User: Which surface of the DUF2846 domain-containing protein from Pseudomonadota does this 79-residue minibinder cover?

Target: MKNVITIIATSMLCSCGFMTPAKQYPGDSLGADDIAVIQSFVGTPFADDYHATIIGYTKIEPNGSGERKEFGLPGFTDYPSEIHVLPGEYEIQVYCFKGFSSHRPKKTLTLQAGQTYLLKCDVRNDQAFIGVNSQPK

Starting binder: SIISQLERMLEHAKNPHVKFVLIMLIASLKKIEKKGGGKEYKEFIKQLRKNVKKFKKNNDEMASAMEKLVKLVEDFVNQ

In silico complex, binder last:
Amino acid sequence: MKNVITIIATSMLCSCGFMTPAKQYPGDSLGADDIAVIQSFVGTPFADDYHATIIGYTKIEPNGSGERKEFGLPGFTDYPSEIHVLPGEYEIQVYCFKGFSSHRPKKTLTLQAGQTYLLKCDVRNDQAFIGVNSQPK
Amino acid sequence: SIISQLERMLEHAKNPHVKFVLIMLIASLKKIEKKGGGKEYKEFIKQLRKNVKKFKKNNDEMASAMEKLVKLVEDFVNQ
Repeated sequence: MKNVITIIATSMLCSCGFMTPAKQYPGDSLGADDIAVIQSFVGTPFADDYHATIIGYTKIEPNGSGERKEFGLPGFTDYPSEIHVLPGEYEIQVYCFKGFSSHRPKKTLTLQAGQTYLLKCDVRNDQAFIGVNSQPK
Repeated sequence: SIISQLERMLEHAKNPHVKFVLIMLIASLKKIEKKGGGKEYKEFIKQLRKNVKKFKKNNDEMASAMEKLVKLVEDFVNQ
């Protein structure tokens, strides 16, 4: 029963062409000093670099648990290249792609308010890693 | 033409990986058309099938979309 309802809802969402909102926290929009910004690197189509989009995250709660949030549906929706979250500890999953190559690495980060984190895919020996650069916003 | 059809699909594509593959397919097909097609189309399709097979092994979520794109190009070449 639950699986049938989920499948029907997913199928209906596929027909709508969703865009994932950047804001990933409830309530009114907060200023830049109160949130963390996560960005991913998307280069030109013919660049040698792998391109990165954000496909999901888990906010790690103080008890060590967290519920995973996944964005979009494979092949149909736009994976975001920017999200805004409350400060905290997150396991972030990135979709790295170039041509017919893809990887789905994860990385755990503690995100500070007022910071922007740029995630870039680094693929070597058929393994993908997430490089992180941060700067004040 | 297949190039025009792919260009229309690109206008409506939402997924960044699908968009980039479409851009690459369009560019490749334009180059093959300038060379007169024929043998180059067959070689291109062979490489695409290889790439999709490898991709499918590693990425089930996107494999359906990529197979549909490759099949569309393959059907054009075989008409």

Expert: It covers target strands bearing H51, Y95 and F97, and loops bearing P45, F46, G75, T77, F100 and R104. All structures and binding changes here are computed, not measured. Named residues such as F100 are the target's, while position numbers are the binder's.

User: The first mutant has M to E at position 24, R to K at 49 and E to I at 61. The methionine, in helix 2, touches F46 and G99, the arginine has no steady contact, and the loop glutamate touches P74 and pairs with R104. How does the interaction change?

Expert: It is predicted to be enhanced, making this the running best. Glutamate 24 keeps F46, lysine 49 stays uninvolved, and isoleucine 61 rests against P74 and R104 without a salt bridge. These contacts don't explain the gain.

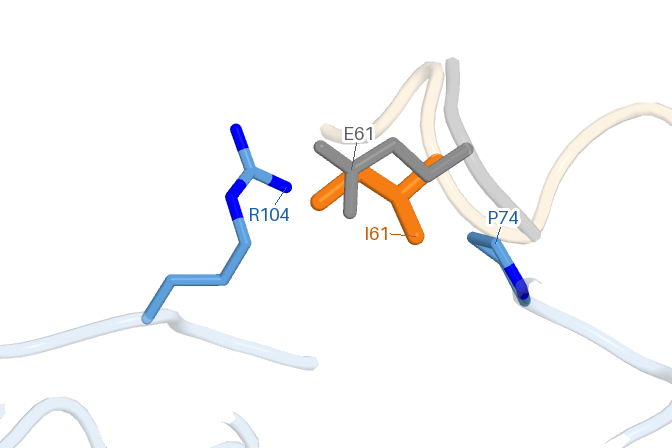
E to I at 61 near P74 and R104, old binder overlaid on the new pose, with old side chains gray, new orange and target residues blue. Here and below, any dashes link polar atoms that lie close in one sampled model; some don't hold up in repeat predictions, and the text doesn't count them.

User: Take S to E at position 4, V to L at 21 and M to Y at 62. The serine makes no contact, the helix 2 valine grazes G99 and F100, and the loop methionine touches G75 and Y95. Does the interaction weaken?

Expert: Yes, the model weakens it. Leucine sits closer against G99 and F100, tyrosine keeps methionine's partners, and position 4 stays free. Position 23 loses F46 and 70 loses F100, which may contribute.

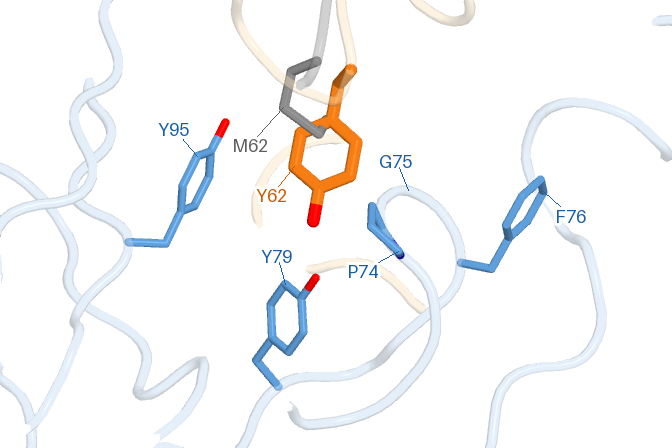
M to Y at 62, near G75 and Y95.

User: Rate V to L at position 21, I to D at 61, V to A at 70 and V to L at 73. In helix 4, valine 70 touches F100 and valine 73 nothing; isoleucine 61 meets P74 and R104.

Expert: Beneficial, by prediction, and all four are carried forward. The pose shifts and aspartate restores a salt bridge to R104. Alanine 70 lets go of F100, but leucines 21, 25 and 73 gather around it, plausibly burying the ring better. Glutamate 24 gains a hydrogen bond to the F46 backbone. No single replacement can claim the gain.

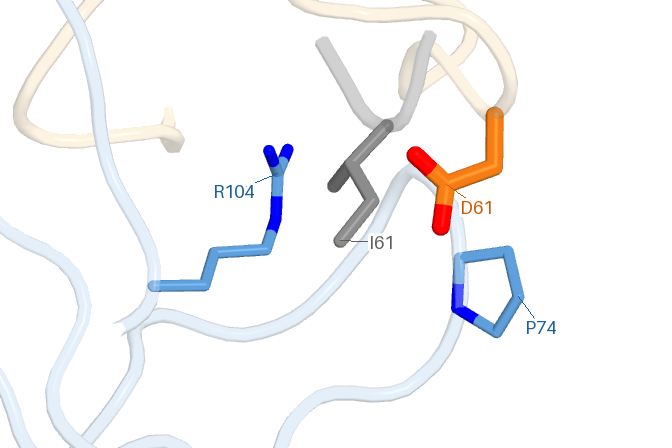
I to D at 61, near P74 and R104.

User: Consider F to Q at position 20, L to I at 21, E to I at 24 and V to L at 52. The helix 2 phenylalanine spans V42 through P45, H51 and F97. Positions 21 and 24 meet F100 and F46 respectively, and 52 grazes F100. Is recognition compromised?

Expert: Yes, severely in the prediction. Glutamine hydrogen-bonds to H51 and the G99 backbone but abandons V42 through T44, and isoleucine 24 cannot bond to the F46 backbone. Both losses probably matter, since contacts at 21 and 52 persist.

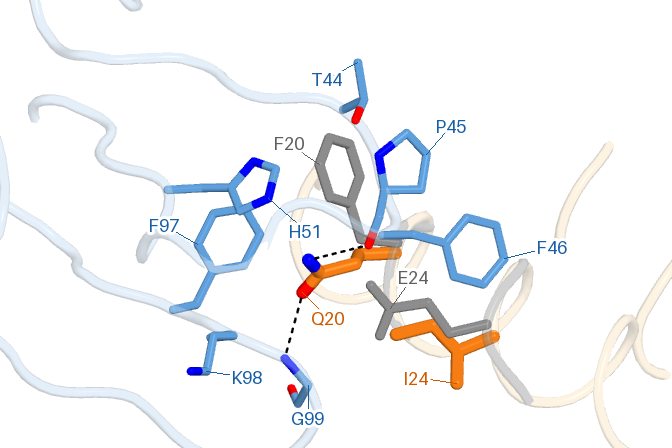
F to Q at 20 and E to I at 24, near P45, F46, H51 and F97.

User: With only V to F at position 52, in helix 3 at the fringe of F100, is binding preserved, improved or reduced?

Expert: Predicted binding is reduced. The ring still only brushes F100, and position 66 loses Y95. The extra bulk may disturb the binder's own packing.

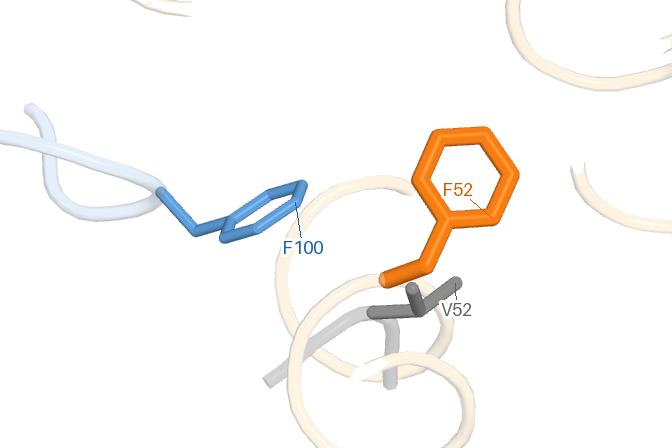
V to F at 52, beside F100.

User: Proline starts helix 2, against T53 and F97. Does P to L at position 16 strengthen or weaken the complex?

Expert: It strengthens the modelled complex, giving a new running best. Leucine keeps F97 and trades T53 for V42, while asparagine 15 gains hydrogen bonds to T77 and serine 64 a backbone bond to G75. Leucine's reach may fit this hydrophobic patch better, and removing proline may free the preceding loop.

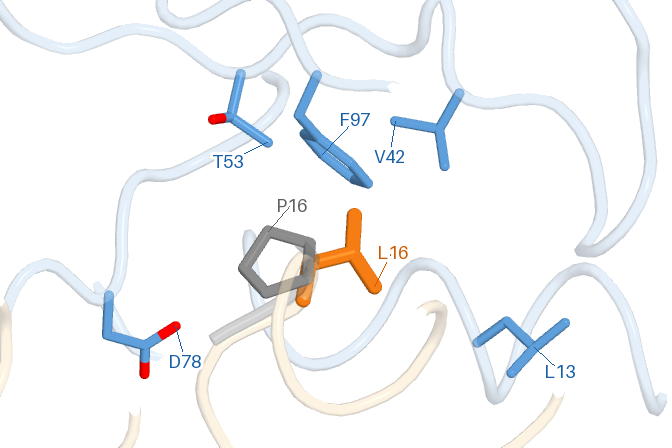
P to L at 16, near V42, T53 and F97.

User: How does I to L at position 2, in helix 1 away from the target, alter the interaction?

Expert: The predicted interaction is about the same, as expected for a conservative swap that makes no contact. It is not kept.

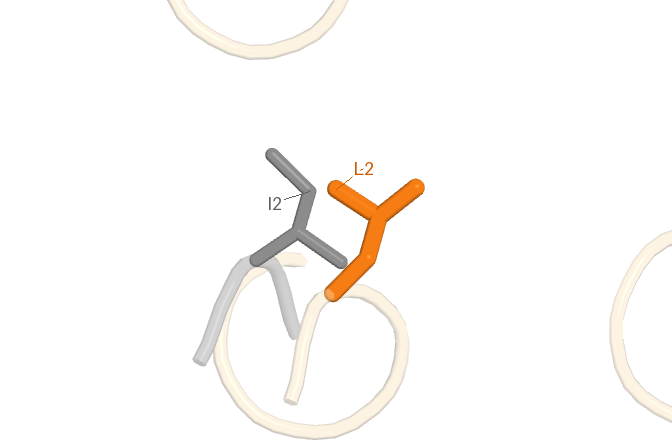
I to L at 2, with no target residue close enough to draw.

User: Try N to Y at position 15, F to M at 20, E to L at 24 and A to V at 63. Loop positions 15 and 63 meet T77, 20 covers the patch by P45, and 24 bonds to F46. Does the interaction weaken?

Expert: Yes, the prediction is far worse, with no reliable binding arrangement. New contacts cannot be read, though removing an aromatic ring and two hydrogen-bonding side chains together is a plausible cause.

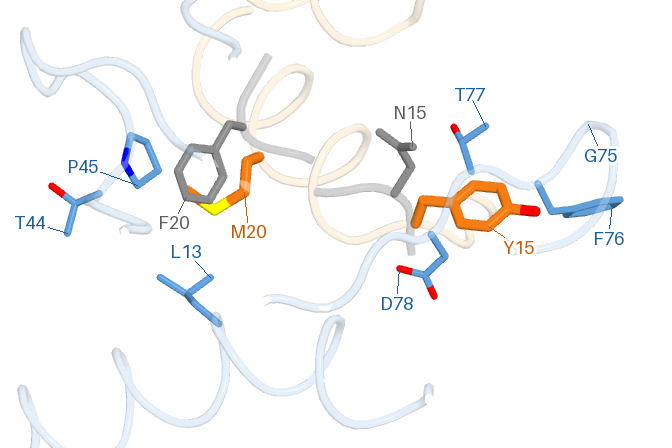
F to M at 20 and N to Y at 15 near P45 and T77, overlaid on the earlier pose.

User: Rate I to A at position 45, K to E at 53, N to E at 58 and A to K at 63. The first two, in helix 3, miss the target, 58 skims S102 and R104, and 63 touches T77.

Expert: Very harmful, the model suggests. Glutamate 58 pairs with R104, but the pose shifts, lysine 63 leaves T77, and hydrogen bonds from 15 and 24 are lost. One new salt bridge apparently cannot compensate.

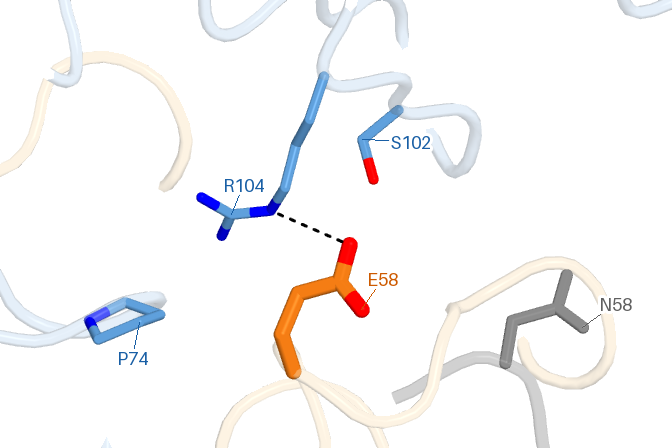
N to E at 58 near S102 and R104, old binder overlaid on the new pose.

User: Take L to P at position 16, F to H at 20, E to R at 33 and M to E at 66. Positions 16 and 20 share V42 and F97, 33 is free, and 66, in helix 4, touches Y95. Is recognition compromised?

Expert: Yes, predicted recognition suffers. Histidine bonds to the G43 backbone but loses V42, glutamate 66 hardly reaches Y95, and 33 stays free. With proline back, asparagine 15 loses its T77 bonds, consistent with leucine helping to place that loop.

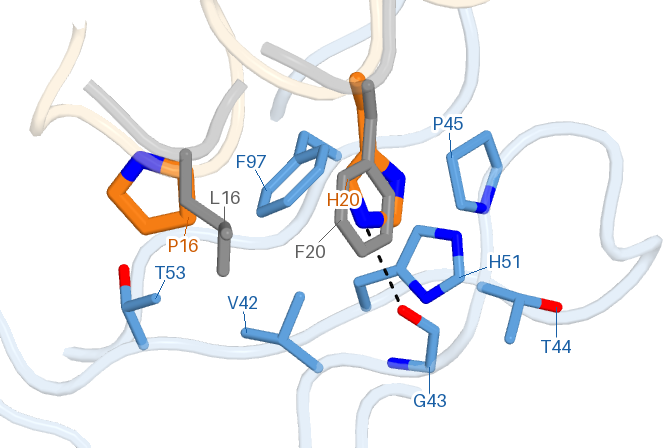
F to H at 20 and L to P at 16, near V42, G43 and F97.

User: Consider K to Y at position 14, H to L at 17, L to W at 48 and N to E at 59. Lysine skims C16 and D78, and leucine touches F100. The helix 2 histidine bonds to Y95 and the G99 backbone, the loop asparagine to Y95, S102 and R104. Is binding preserved, improved or reduced?

Expert: Greatly reduced, as modelled. In a shifted pose, tyrosine meets C16 and M19, and tryptophan keeps F100. Leucine 17 lies against Y79 and Y95, and glutamate 59 merely grazes R104. Losing the hydrogen bonds from both positions likely outweighs the new packing.

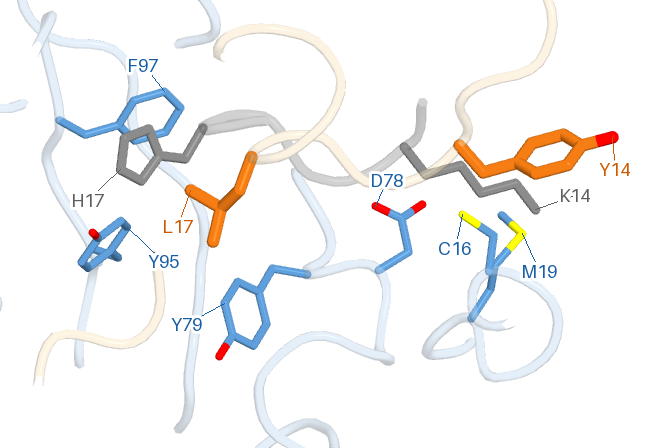
H to L at 17 and K to Y at 14 near Y95 and C16, old binder overlaid on the new pose.

User: Do L to M at position 16, H to Y at 17 and E to M at 24 strengthen or weaken the complex? The originals meet V42, Y95 and F46, respectively.

Expert: They weaken it sharply in the prediction, which finds no convincing placement. Tyrosine may be too large for histidine's site, and methionine 24 cannot match glutamate's hydrogen bond, but neither effect is isolated.

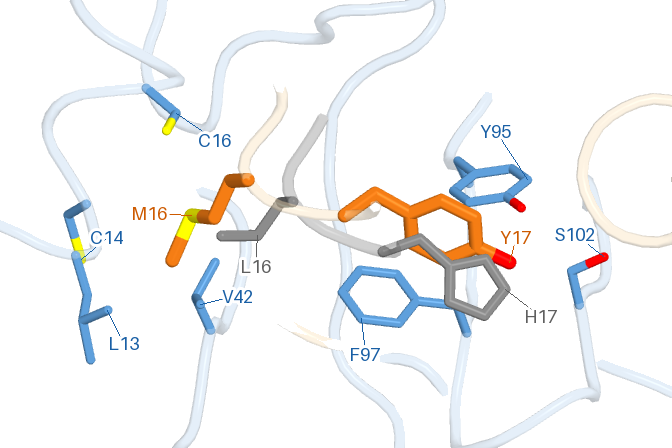
H to Y at 17 and L to M at 16 near Y95 and F97, overlaid on the earlier pose.

User: How do N to W at position 58, A to Q at 63, M to F at 66 and L to T at 73 alter the interaction? Asparagine skims S102 and R104, while the others touch T77, Y95 and F100, respectively.

Expert: It is predicted to be much diminished. The pose moves, tryptophan only brushes S102, and 63 and 73 lose contact. Phenylalanine 66 reaches F100 but leucine 25 leaves it, so that ring is probably less well enclosed.

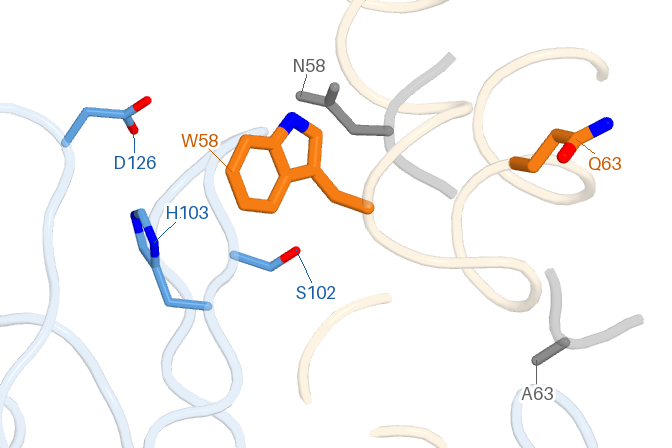
N to W at 58 and A to Q at 63 near S102 and H103, old binder overlaid on the new pose.

User: Methionine 62 now only grazes G75. Does M to Y at position 62, alone, weaken the interaction?

Expert: No, the computed interaction is essentially unaffected, and the running best stands. Tyrosine bonds to D78 and lies against Y79 and Y95, but 15 and 63 lose T77. Gains and losses seem to cancel.

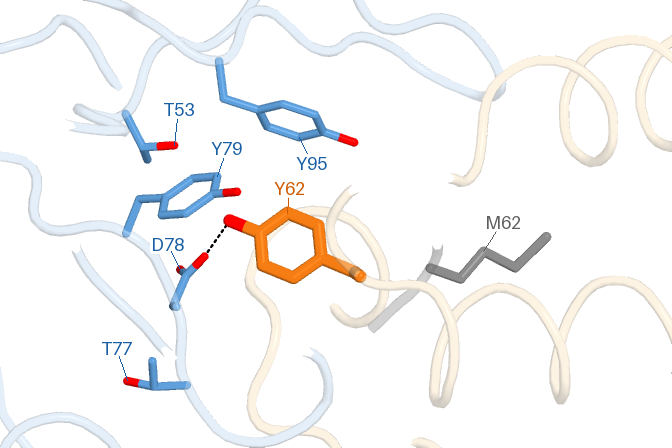
M to Y at 62, near D78, Y79 and Y95.

User: Rate L to I at position 16, E to V at 24 and L to K at 73, where the originals meet V42 and F97, F46, and F100, respectively.

Expert: Very harmful, by prediction. Isoleucine keeps only F97, valine touches P45 and F46 without a hydrogen bond, and lysine leaves F100. Three separate contacts erode, and each may contribute.

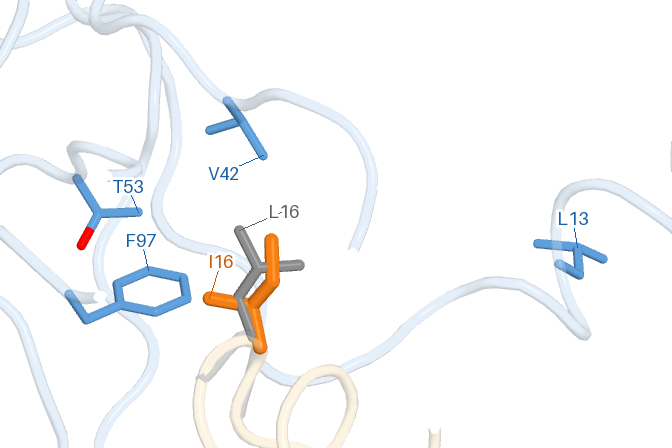
L to I at 16, near V42 and F97.

User: Take K to R at position 14, E to D at 24 and L to W at 25. Lysine skims C16 and D78, glutamate bonds to F46, and leucine touches F100. Is recognition compromised?

Expert: Yes, heavily: the model cannot place this mutant with confidence. Aspartate may be too short to reach the F46 backbone, and tryptophan may crowd F100.

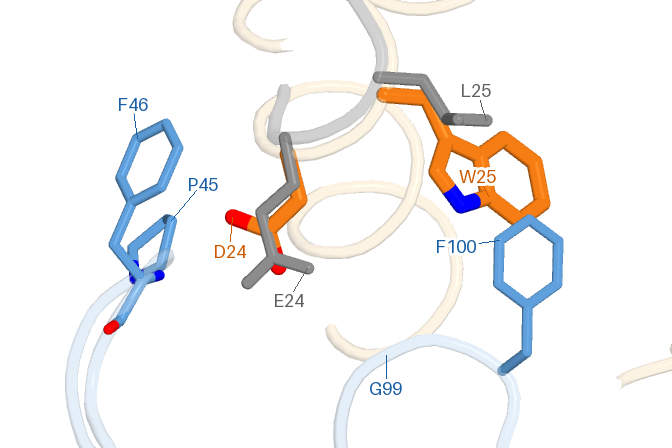
E to D at 24 and L to W at 25 near F46 and F100, overlaid on the earlier pose.

User: Is binding preserved, improved or reduced by E to Q at position 24, L to A at 25 and L to F at 73? Glutamate bonds to F46, and both leucines flank F100.

Expert: Predicted binding is reduced. Glutamine still touches F46 but bonds to the P45 backbone instead. Alanine loses F100, phenylalanine scarcely reaches it, and leucine 48 also lets go, suggesting a looser pocket.

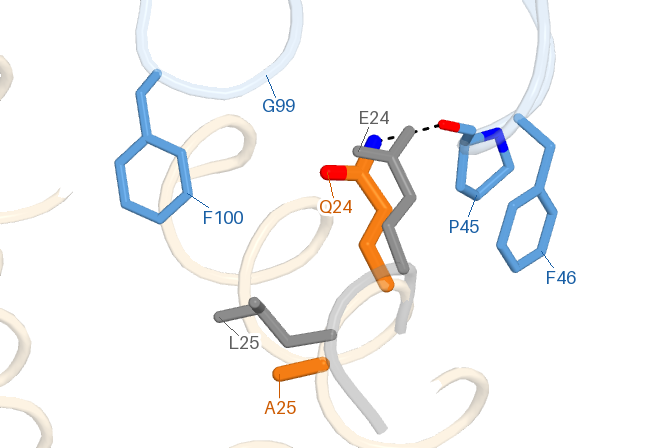
E to Q at 24 and L to A at 25, near P45, F46 and F100.

User: Do F to D at position 20, L to T at 48, S to F at 64 and E to D at 67 strengthen or weaken the complex? Position 20 covers the patch by P45, 48 touches F100, 64 bonds to G75 through its backbone, and 67 is free.

Expert: They greatly weaken the predicted complex. Aspartate 20 retains only F97, threonine loses F100, phenylalanine 64 lacks the G75 bond, and 67 stays free. A small charged side chain probably suits the largely nonpolar patch poorly.

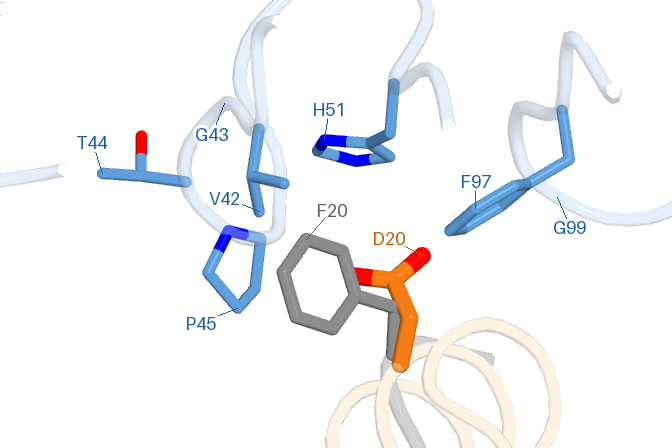
F to D at 20, near V42, P45, H51 and F97.

User: Which design is best overall, and what does this target want?

Expert: The best is the mutant that adds P to L at position 16, predicted to bind far better than the start. It also carries leucines at 21 and 73, glutamate 24, lysine 49, aspartate 61 and alanine 70.

Final binder: SIISQLERMLEHAKNLHVKFLLIELIASLKKIEKKGGGKEYKEFIKQLKKNVKKFKKNNDDMASAMEKLAKLLEDFVNQ

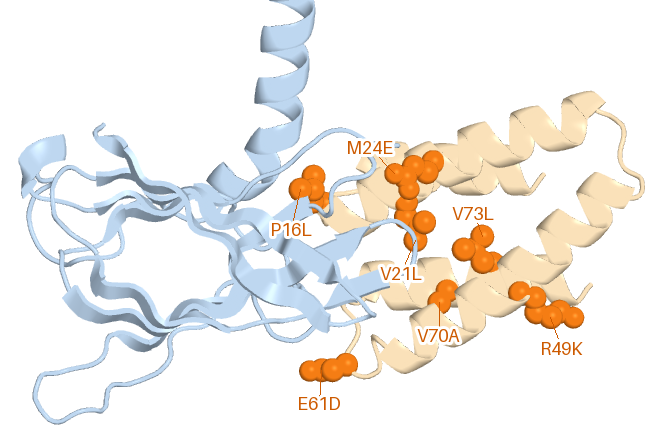
The final complex, target pale blue and binder pale orange, with changed side chains as orange spheres.

The predictions favor leucine at 16 and phenylalanine at 20 over V42 and F97, and leucines at 21, 25, 48 and 73 around F100, alongside phenylalanine 55. They also favor precise hydrogen bonding: asparagine 15 to T77, histidine 17 and asparagine 59 to Y95, and glutamate 24 to the F46 backbone.

They disfavor polar residues at 20, extra bulk at 52, small or charged residues around F100, and giving up established hydrogen bonds for new contacts. Only the leucine at 16 is shown to help on its own, so most of these preferences are inferred from combined replacements.